The target was an OmpR/PhoB-type domain-containing protein from Thauera, possibly a single domain of it, with the sequence: MSFHLDLNTSTLSSSDGRNLKLPCEEALLLGQLARAPHTEFSSLALVAIVAPLGEDPELSRMHAHLYRLRQKLVALDRRMVIAPGQRLTYFYAGPAIHVTASCVGT

The starting design was a minibinder of 89 residues: MKKKKKKKALKEIKKSEKRGKKLEKKAKKASEEIRGRIAKRLKVIKSGYKEVKEIDDDFSEEDEKLMKHYVLHAKDAVSFIEQLVKLSQ

The site on the target comprised the helical residues S43, L44, L59, S60, H63, L66, R70 and V74, the strand residues I82, A83, P84 and Y90, and the loop residues V81 and G85 to T89. All structures and binding outcomes described here were predicted, and none was measured. The starting design, which could not be placed reliably on the target, served as the first baseline, the design against which a round's substitutions were judged.

In the first round, D76F in the binder's third helix improved predicted binding and was retained. The binder now took up a defined position, with the phenyl ring against target H63, L66, Y67, R70, I82, P84 and Y90. These residues offer rings and aliphatic carbon, which probably suited a large nonpolar side chain better than a short, charged aspartate that is costly to bury.

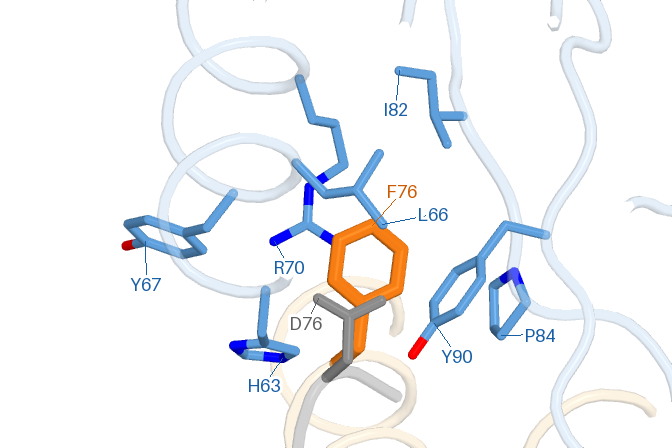
D76F among target H63, L66, Y67, R70, I82, P84 and Y90, with the old side chain in gray, the new one in orange and target residues in blue. Here and below, any dashes link polar atoms that lie close in one sampled model; a bond that most other predictions lack is treated as absent in the text.

The second round combined S47L in the second helix with F80R in the third, and predicted binding was greatly reduced. Binder S47 had made no consistent contact, whereas F80 had rested on target V81, A83 and P84. The variant had no reliable placement and was discarded. A charge on that nonpolar patch was a plausible cause, although this round could not separate the substitutions.

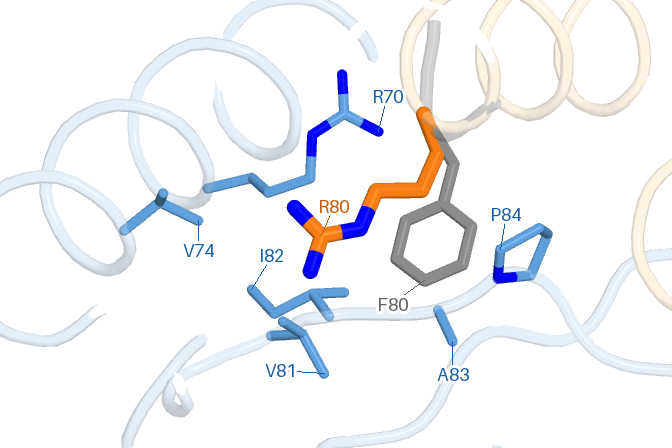
F80R near target V81, A83 and P84, with the variant laid onto the earlier design's pose.

H73F, in the third helix, improved predicted binding and entered the baseline. The histidine had lain against target P84, L88 and Y90 and hydrogen-bonded to the backbone of G85 and T89. Phenylalanine gave up the hydrogen bonds but kept the packing, suggesting that a hydrophobic ring mattered more here. Elsewhere, binder Y70 gained a hydrogen bond to target R87, and binder H69 lost contact with target L44.

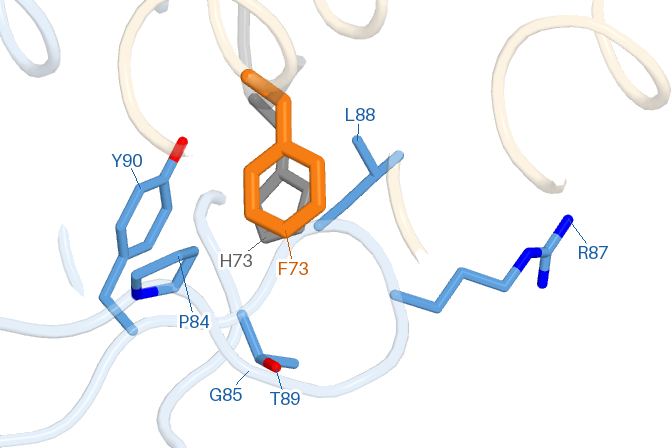
H73F beside target P84, G85, L88, T89 and Y90.

The fourth round tested H69Q, one helical turn away; predicted binding was improved, and the glutamine was kept. It preserved the histidine's contacts with target L59 and L88 but not the packing or hydrogen bond with S43, while binder L72 drew away from target S60. Since contacts were only lost, they did not account for the gain.

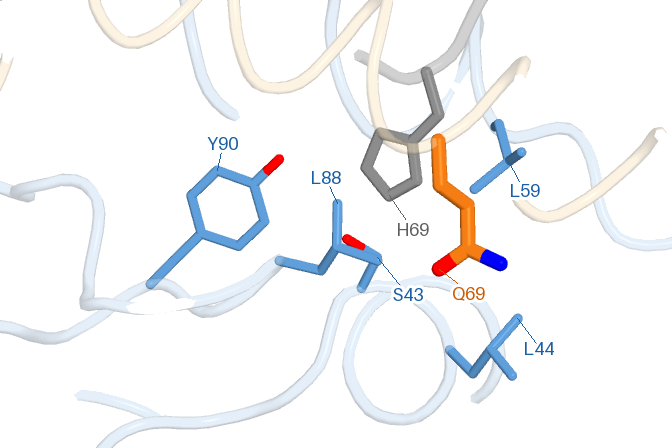
H69Q with target S43, L44, L59 and L88.

L72Y and A77I, introduced together in the third helix, improved predicted binding and were both carried forward. The tyrosine retained the leucine's contacts with target L59 and H63 and also reached S60. The isoleucine, like the alanine before it, touched target P84, and binder F73 gained contact with target R87. Either larger side chain may have filled the interface more completely, but their shares were not resolved.

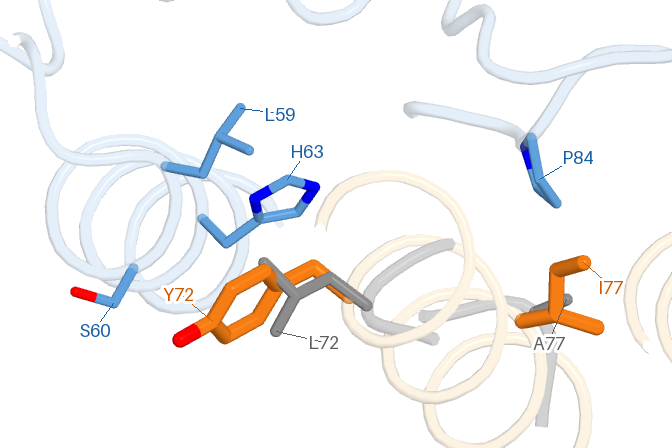
L72Y and A77I with target L59, S60, H63 and P84.

With F73L in the sixth round, predicted binding was sharply reduced, and the baseline stood. The phenylalanine had been seated among target P84, Q86, R87, L88 and Y90; with leucine, no dependable complex emerged. Hydrophobicity alone thus appeared insufficient at a position where both histidine and phenylalanine had supplied a flat ring.

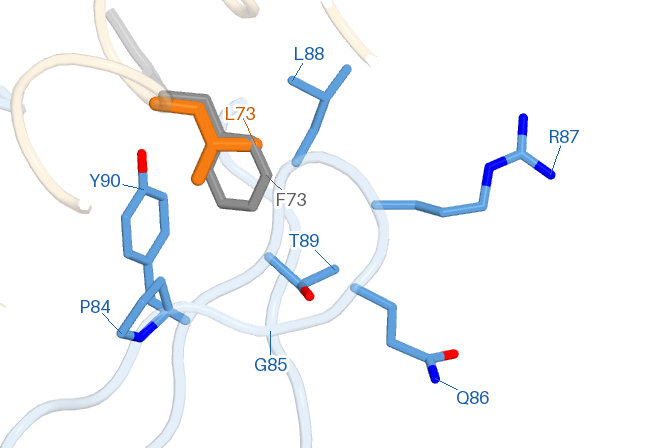
F73L beside target P84, Q86, R87, L88 and Y90.

S79F, also in the third helix, greatly reduced predicted binding and was rejected. The serine had sat against target Y67 and formed a hydrogen bond with target R70, whereas the variant could not be positioned with confidence. Phenylalanine cannot make that bond, and its bulk may have been too much for the space beside these residues.

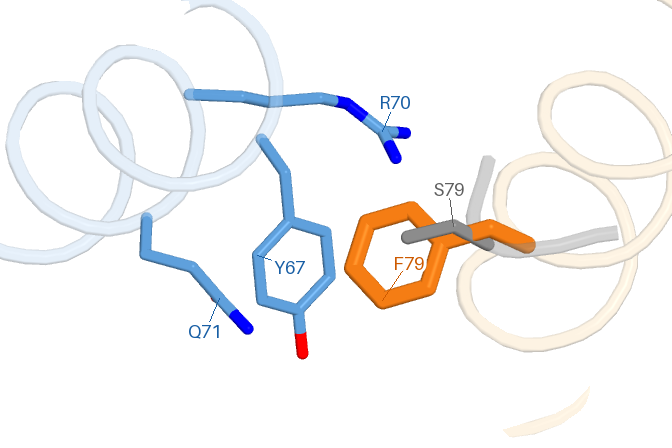
S79F near target Y67, R70 and Q71.

The eighth round tested F80R alone, and predicted binding was greatly reduced. The binder adopted a different pose, in which the arginine hydrogen-bonded to the backbone of target A51 and lay against L53, away from the V81, A83 and P84 patch that phenylalanine had covered. That nonpolar patch apparently accommodated a charged group poorly. F80 was kept, and its replacement would have been enough to explain the second round.

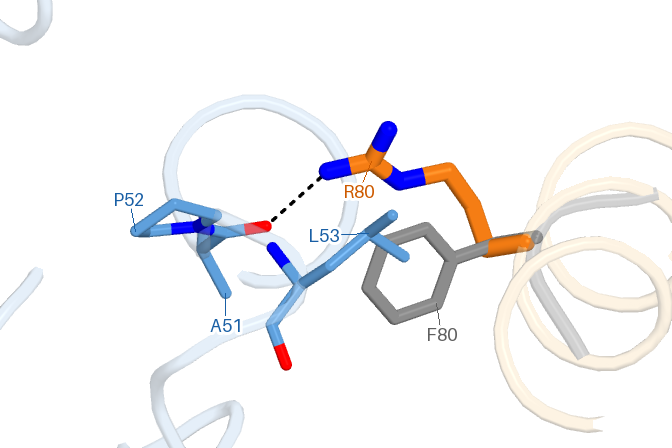
F80R near target A51, P52 and L53, with the old binder laid onto the new pose.

F76L also left predicted binding much reduced and was not adopted. The phenylalanine had spanned target L66, R70, I82, A83, P84 and Y90, and with leucine the binder no longer had a trustworthy placement. Leucine avoided the charge of the original aspartate, so the result suggested that the position also needed the breadth of a ring.

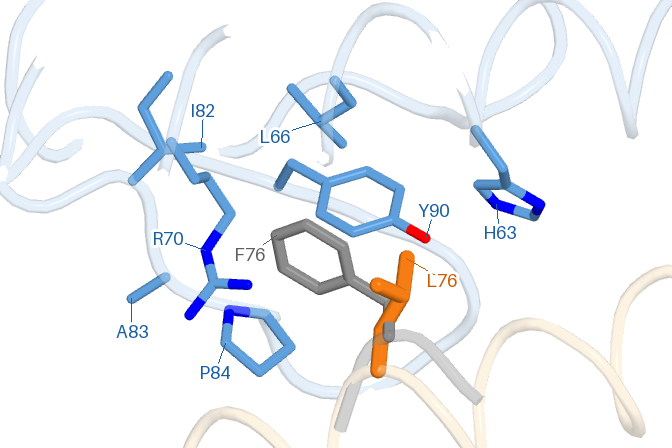
F76L among target L66, R70, I82, A83, P84 and Y90.

In the tenth round, M1S at the binder's N-terminus improved predicted binding and joined the baseline. Neither methionine nor serine made lasting contact with the target, and the only change noted at the interface was that binder Q83 parted from target R70. The contacts offered no explanation for this outcome.

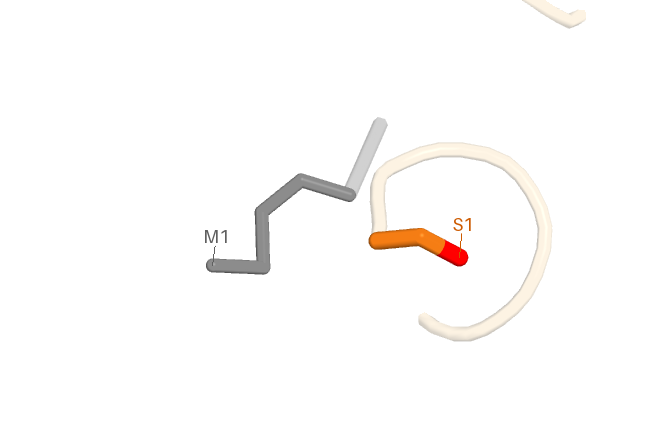
M1S, with no target residue close enough to be drawn.

Predicted binding after F73V was greatly reduced, so phenylalanine remained. Its contacts with target P84, Q86, R87, L88 and Y90 gave way to a complex too uncertain to interpret. Valine is short and branches close to the backbone, and it probably could not cover the surface reached by the ring.

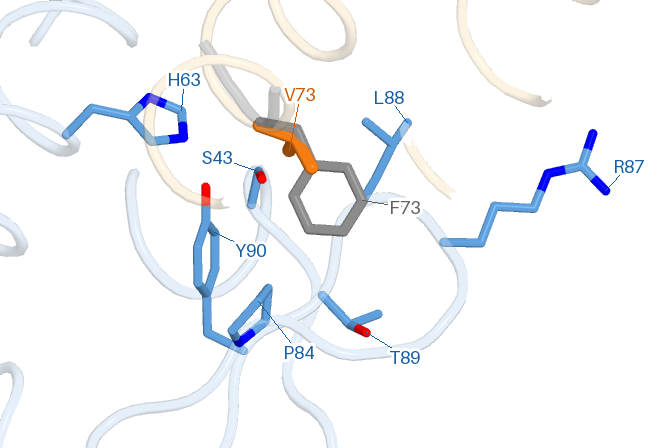
F73V near target P84, R87, L88 and Y90.

E24Q, in the first helix, left predicted binding essentially unchanged and was not taken up. The position had no persistent contact with the target as either glutamate or glutamine, consistent with the negligible effect of removing its charge.

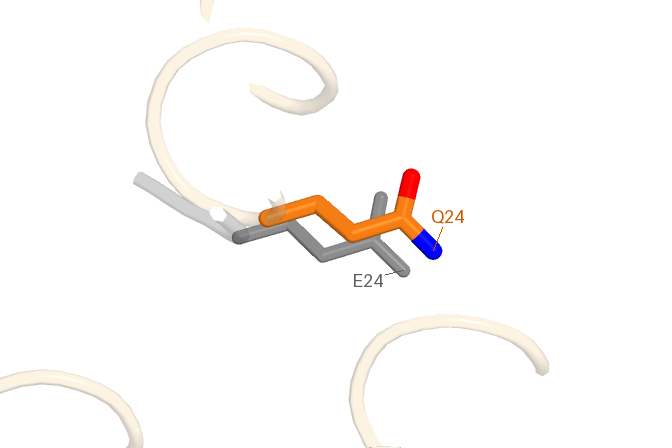
E24Q, with no target residue near enough to be shown.

The thirteenth round paired S79G with L87V in the third helix; predicted binding was improved, and both were retained. Glycine lost the serine's contact with target Y67 and its hydrogen bond to target R70, which it now only grazed. Binder V87 no longer reached target R78 as the leucine had, while binder Q83 regained contact with target R70. Smaller side chains may have let the helix settle more closely, though neither could be credited alone. The serine's hydrogen bond was dispensable in this setting, which pointed to bulk as the likelier problem with S79F.

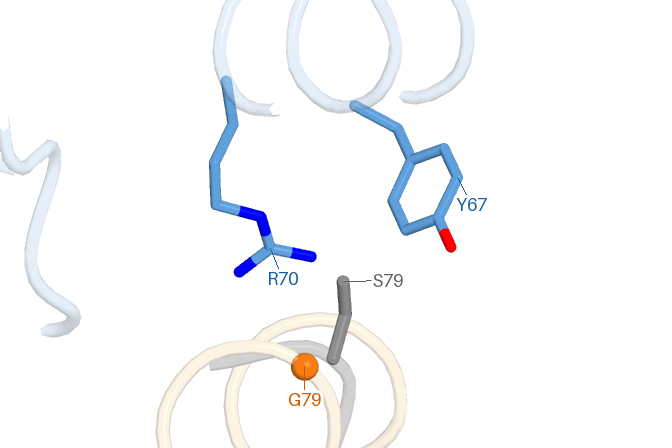
S79G beside target Y67 and R70.

V44L in the second helix, together with Y72T, markedly reduced predicted binding, and the pair was dropped. The leucine lay against target Q86, where valine had only brushed G85 and Q86. The threonine kept contact with target L59 and H63 and had a backbone hydrogen bond to H63, but lost S60. The smaller side chain at binder position 72 may have been responsible, although an effect of V44L could not be excluded.

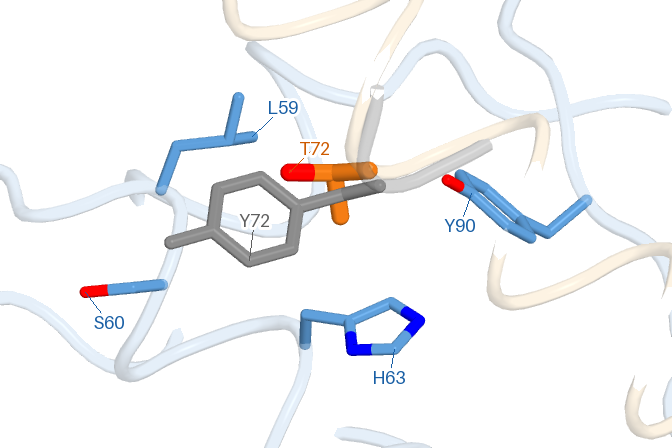
Y72T with target L59, S60 and H63.

The fifteenth round introduced F73I, which greatly reduced predicted binding and was set aside. Isoleucine still touched target L88 and Y90 but fell short of P84 and R87, which the phenylalanine had also reached. Taken with leucine and valine, this suggested that branched aliphatic side chains could not substitute for an aromatic face here.

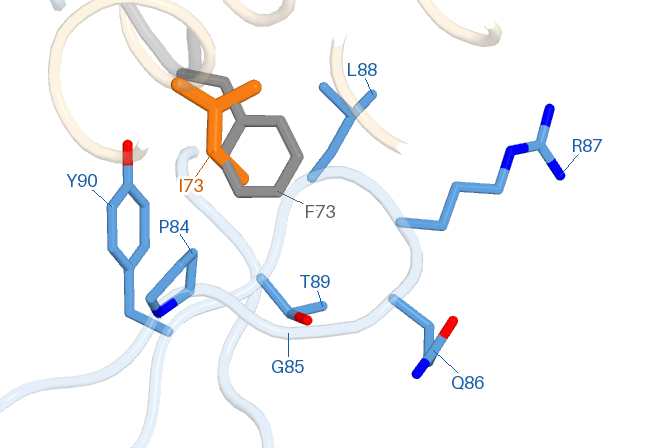
F73I beside target P84, R87, L88 and Y90.

With Y72N, predicted binding was reduced, and the tyrosine stayed. Asparagine remained against target H63, with a backbone hydrogen bond to it, but lost the tyrosine's contacts with L59 and S60. As with threonine, the hydrogen bond did not seem to compensate for covering less of this target helix.

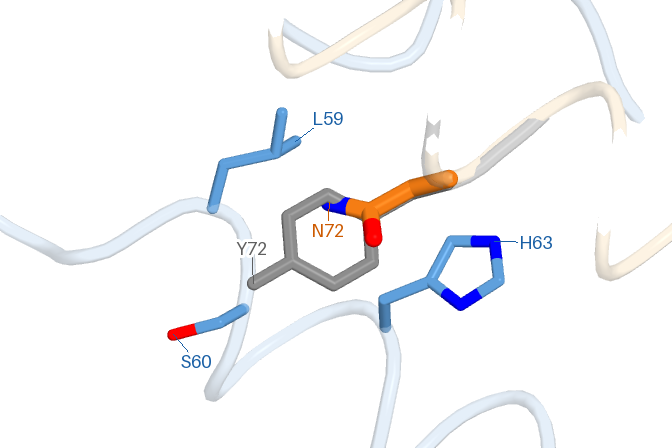
Y72N with target L59, S60 and H63.

E51K in the second helix and Q83L in the third together reduced predicted binding substantially, and neither was kept. The glutamate had been in marginal contact with target R87, so lysine placed a positive charge next to another. The leucine kept the glutamine's contact with target V74 but lost target R70. Binder Y70 also lost its hydrogen bond to target R87, although binder F76 gained contact with target A83. Charge repulsion and the loss of glutamine were both plausible causes.

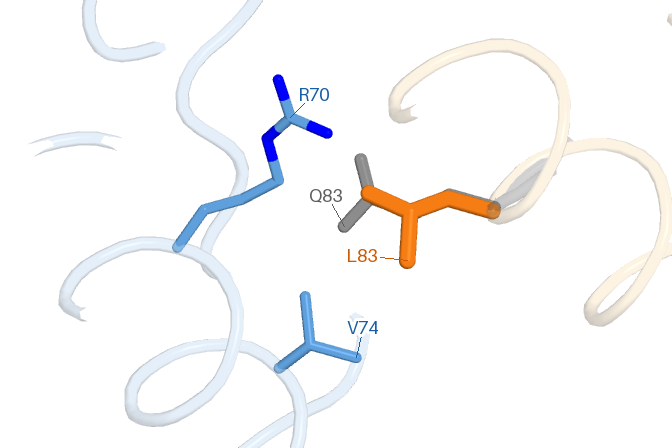
Q83L near target R70 and V74.

In the eighteenth round, K40V in the second helix was combined with F76M, and predicted binding was greatly reduced, leaving the baseline in place. Valine lost the lysine's glancing contact with target Q86. Methionine kept target L66 and Y90 and added Y67, but gave up the phenylalanine's contacts with R70, I82 and P84 and its backbone hydrogen bond to R70. Binder Q69 also lost contact with target S43. In light of F76L, removal of the ring was the likelier cause, although F76M was not tested alone.

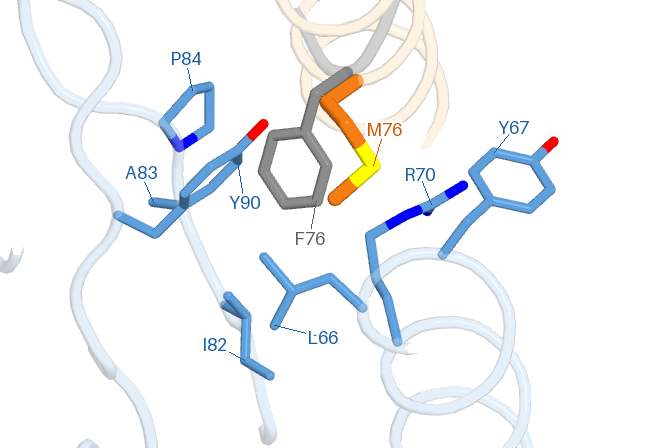
F76M among target L66, Y67, R70, I82, P84 and Y90.

The best design was the one from the thirteenth round, carrying M1S, H69Q, L72Y, H73F, D76F, A77I, S79G and L87V. Its predicted binding was greatly improved over the start, and its interface was modelled with confidence. Its sequence was: SKKKKKKKALKEIKKSEKRGKKLEKKAKKASEEIRGRIAKRLKVIKSGYKEVKEIDDDFSEEDEKLMKQYVYFAKFIVGFIEQLVKVSQ

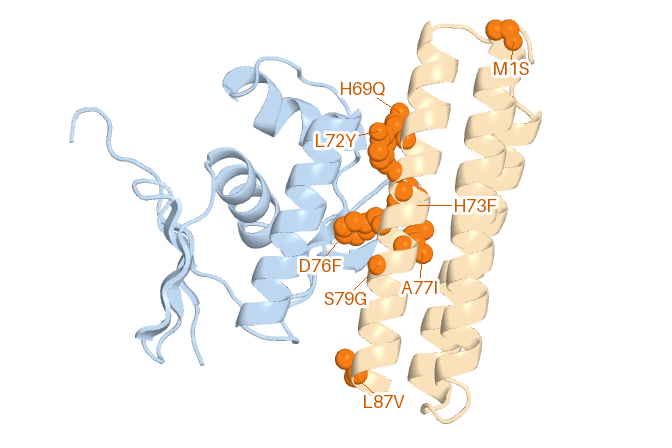
The final complex, with the target in pale blue, the binder in pale orange and side chains that differ from the start as orange spheres.

Overall, the predictions favored a binder that presented an aromatic face along its third helix. Binder F73 lay against target P84, R87, L88 and Y90; binder F76 against target L66, R70, I82, P84 and Y90; and binder F80 against target V81, A83 and P84. Target P84 was central, also receiving binder I77 and a backbone hydrogen bond from binder R41. A large side chain such as tyrosine was preferred at binder position 72, covering target L59, S60 and H63, and a very small one was accepted at position 79.

Polar residues bordered this core. Binder Q69, preferred over histidine, met target S43, L44, L59 and L88; binder Y70 hydrogen-bonded to target R87; and binder Q83 rested on target R70 and V74. The predictions disfavored aliphatic replacements for the rings at binder positions 73 and 76, charged residues at 76 and 80, bulk at 79 and short polar residues at 72. More tentatively, they argued against a positive charge near target R87.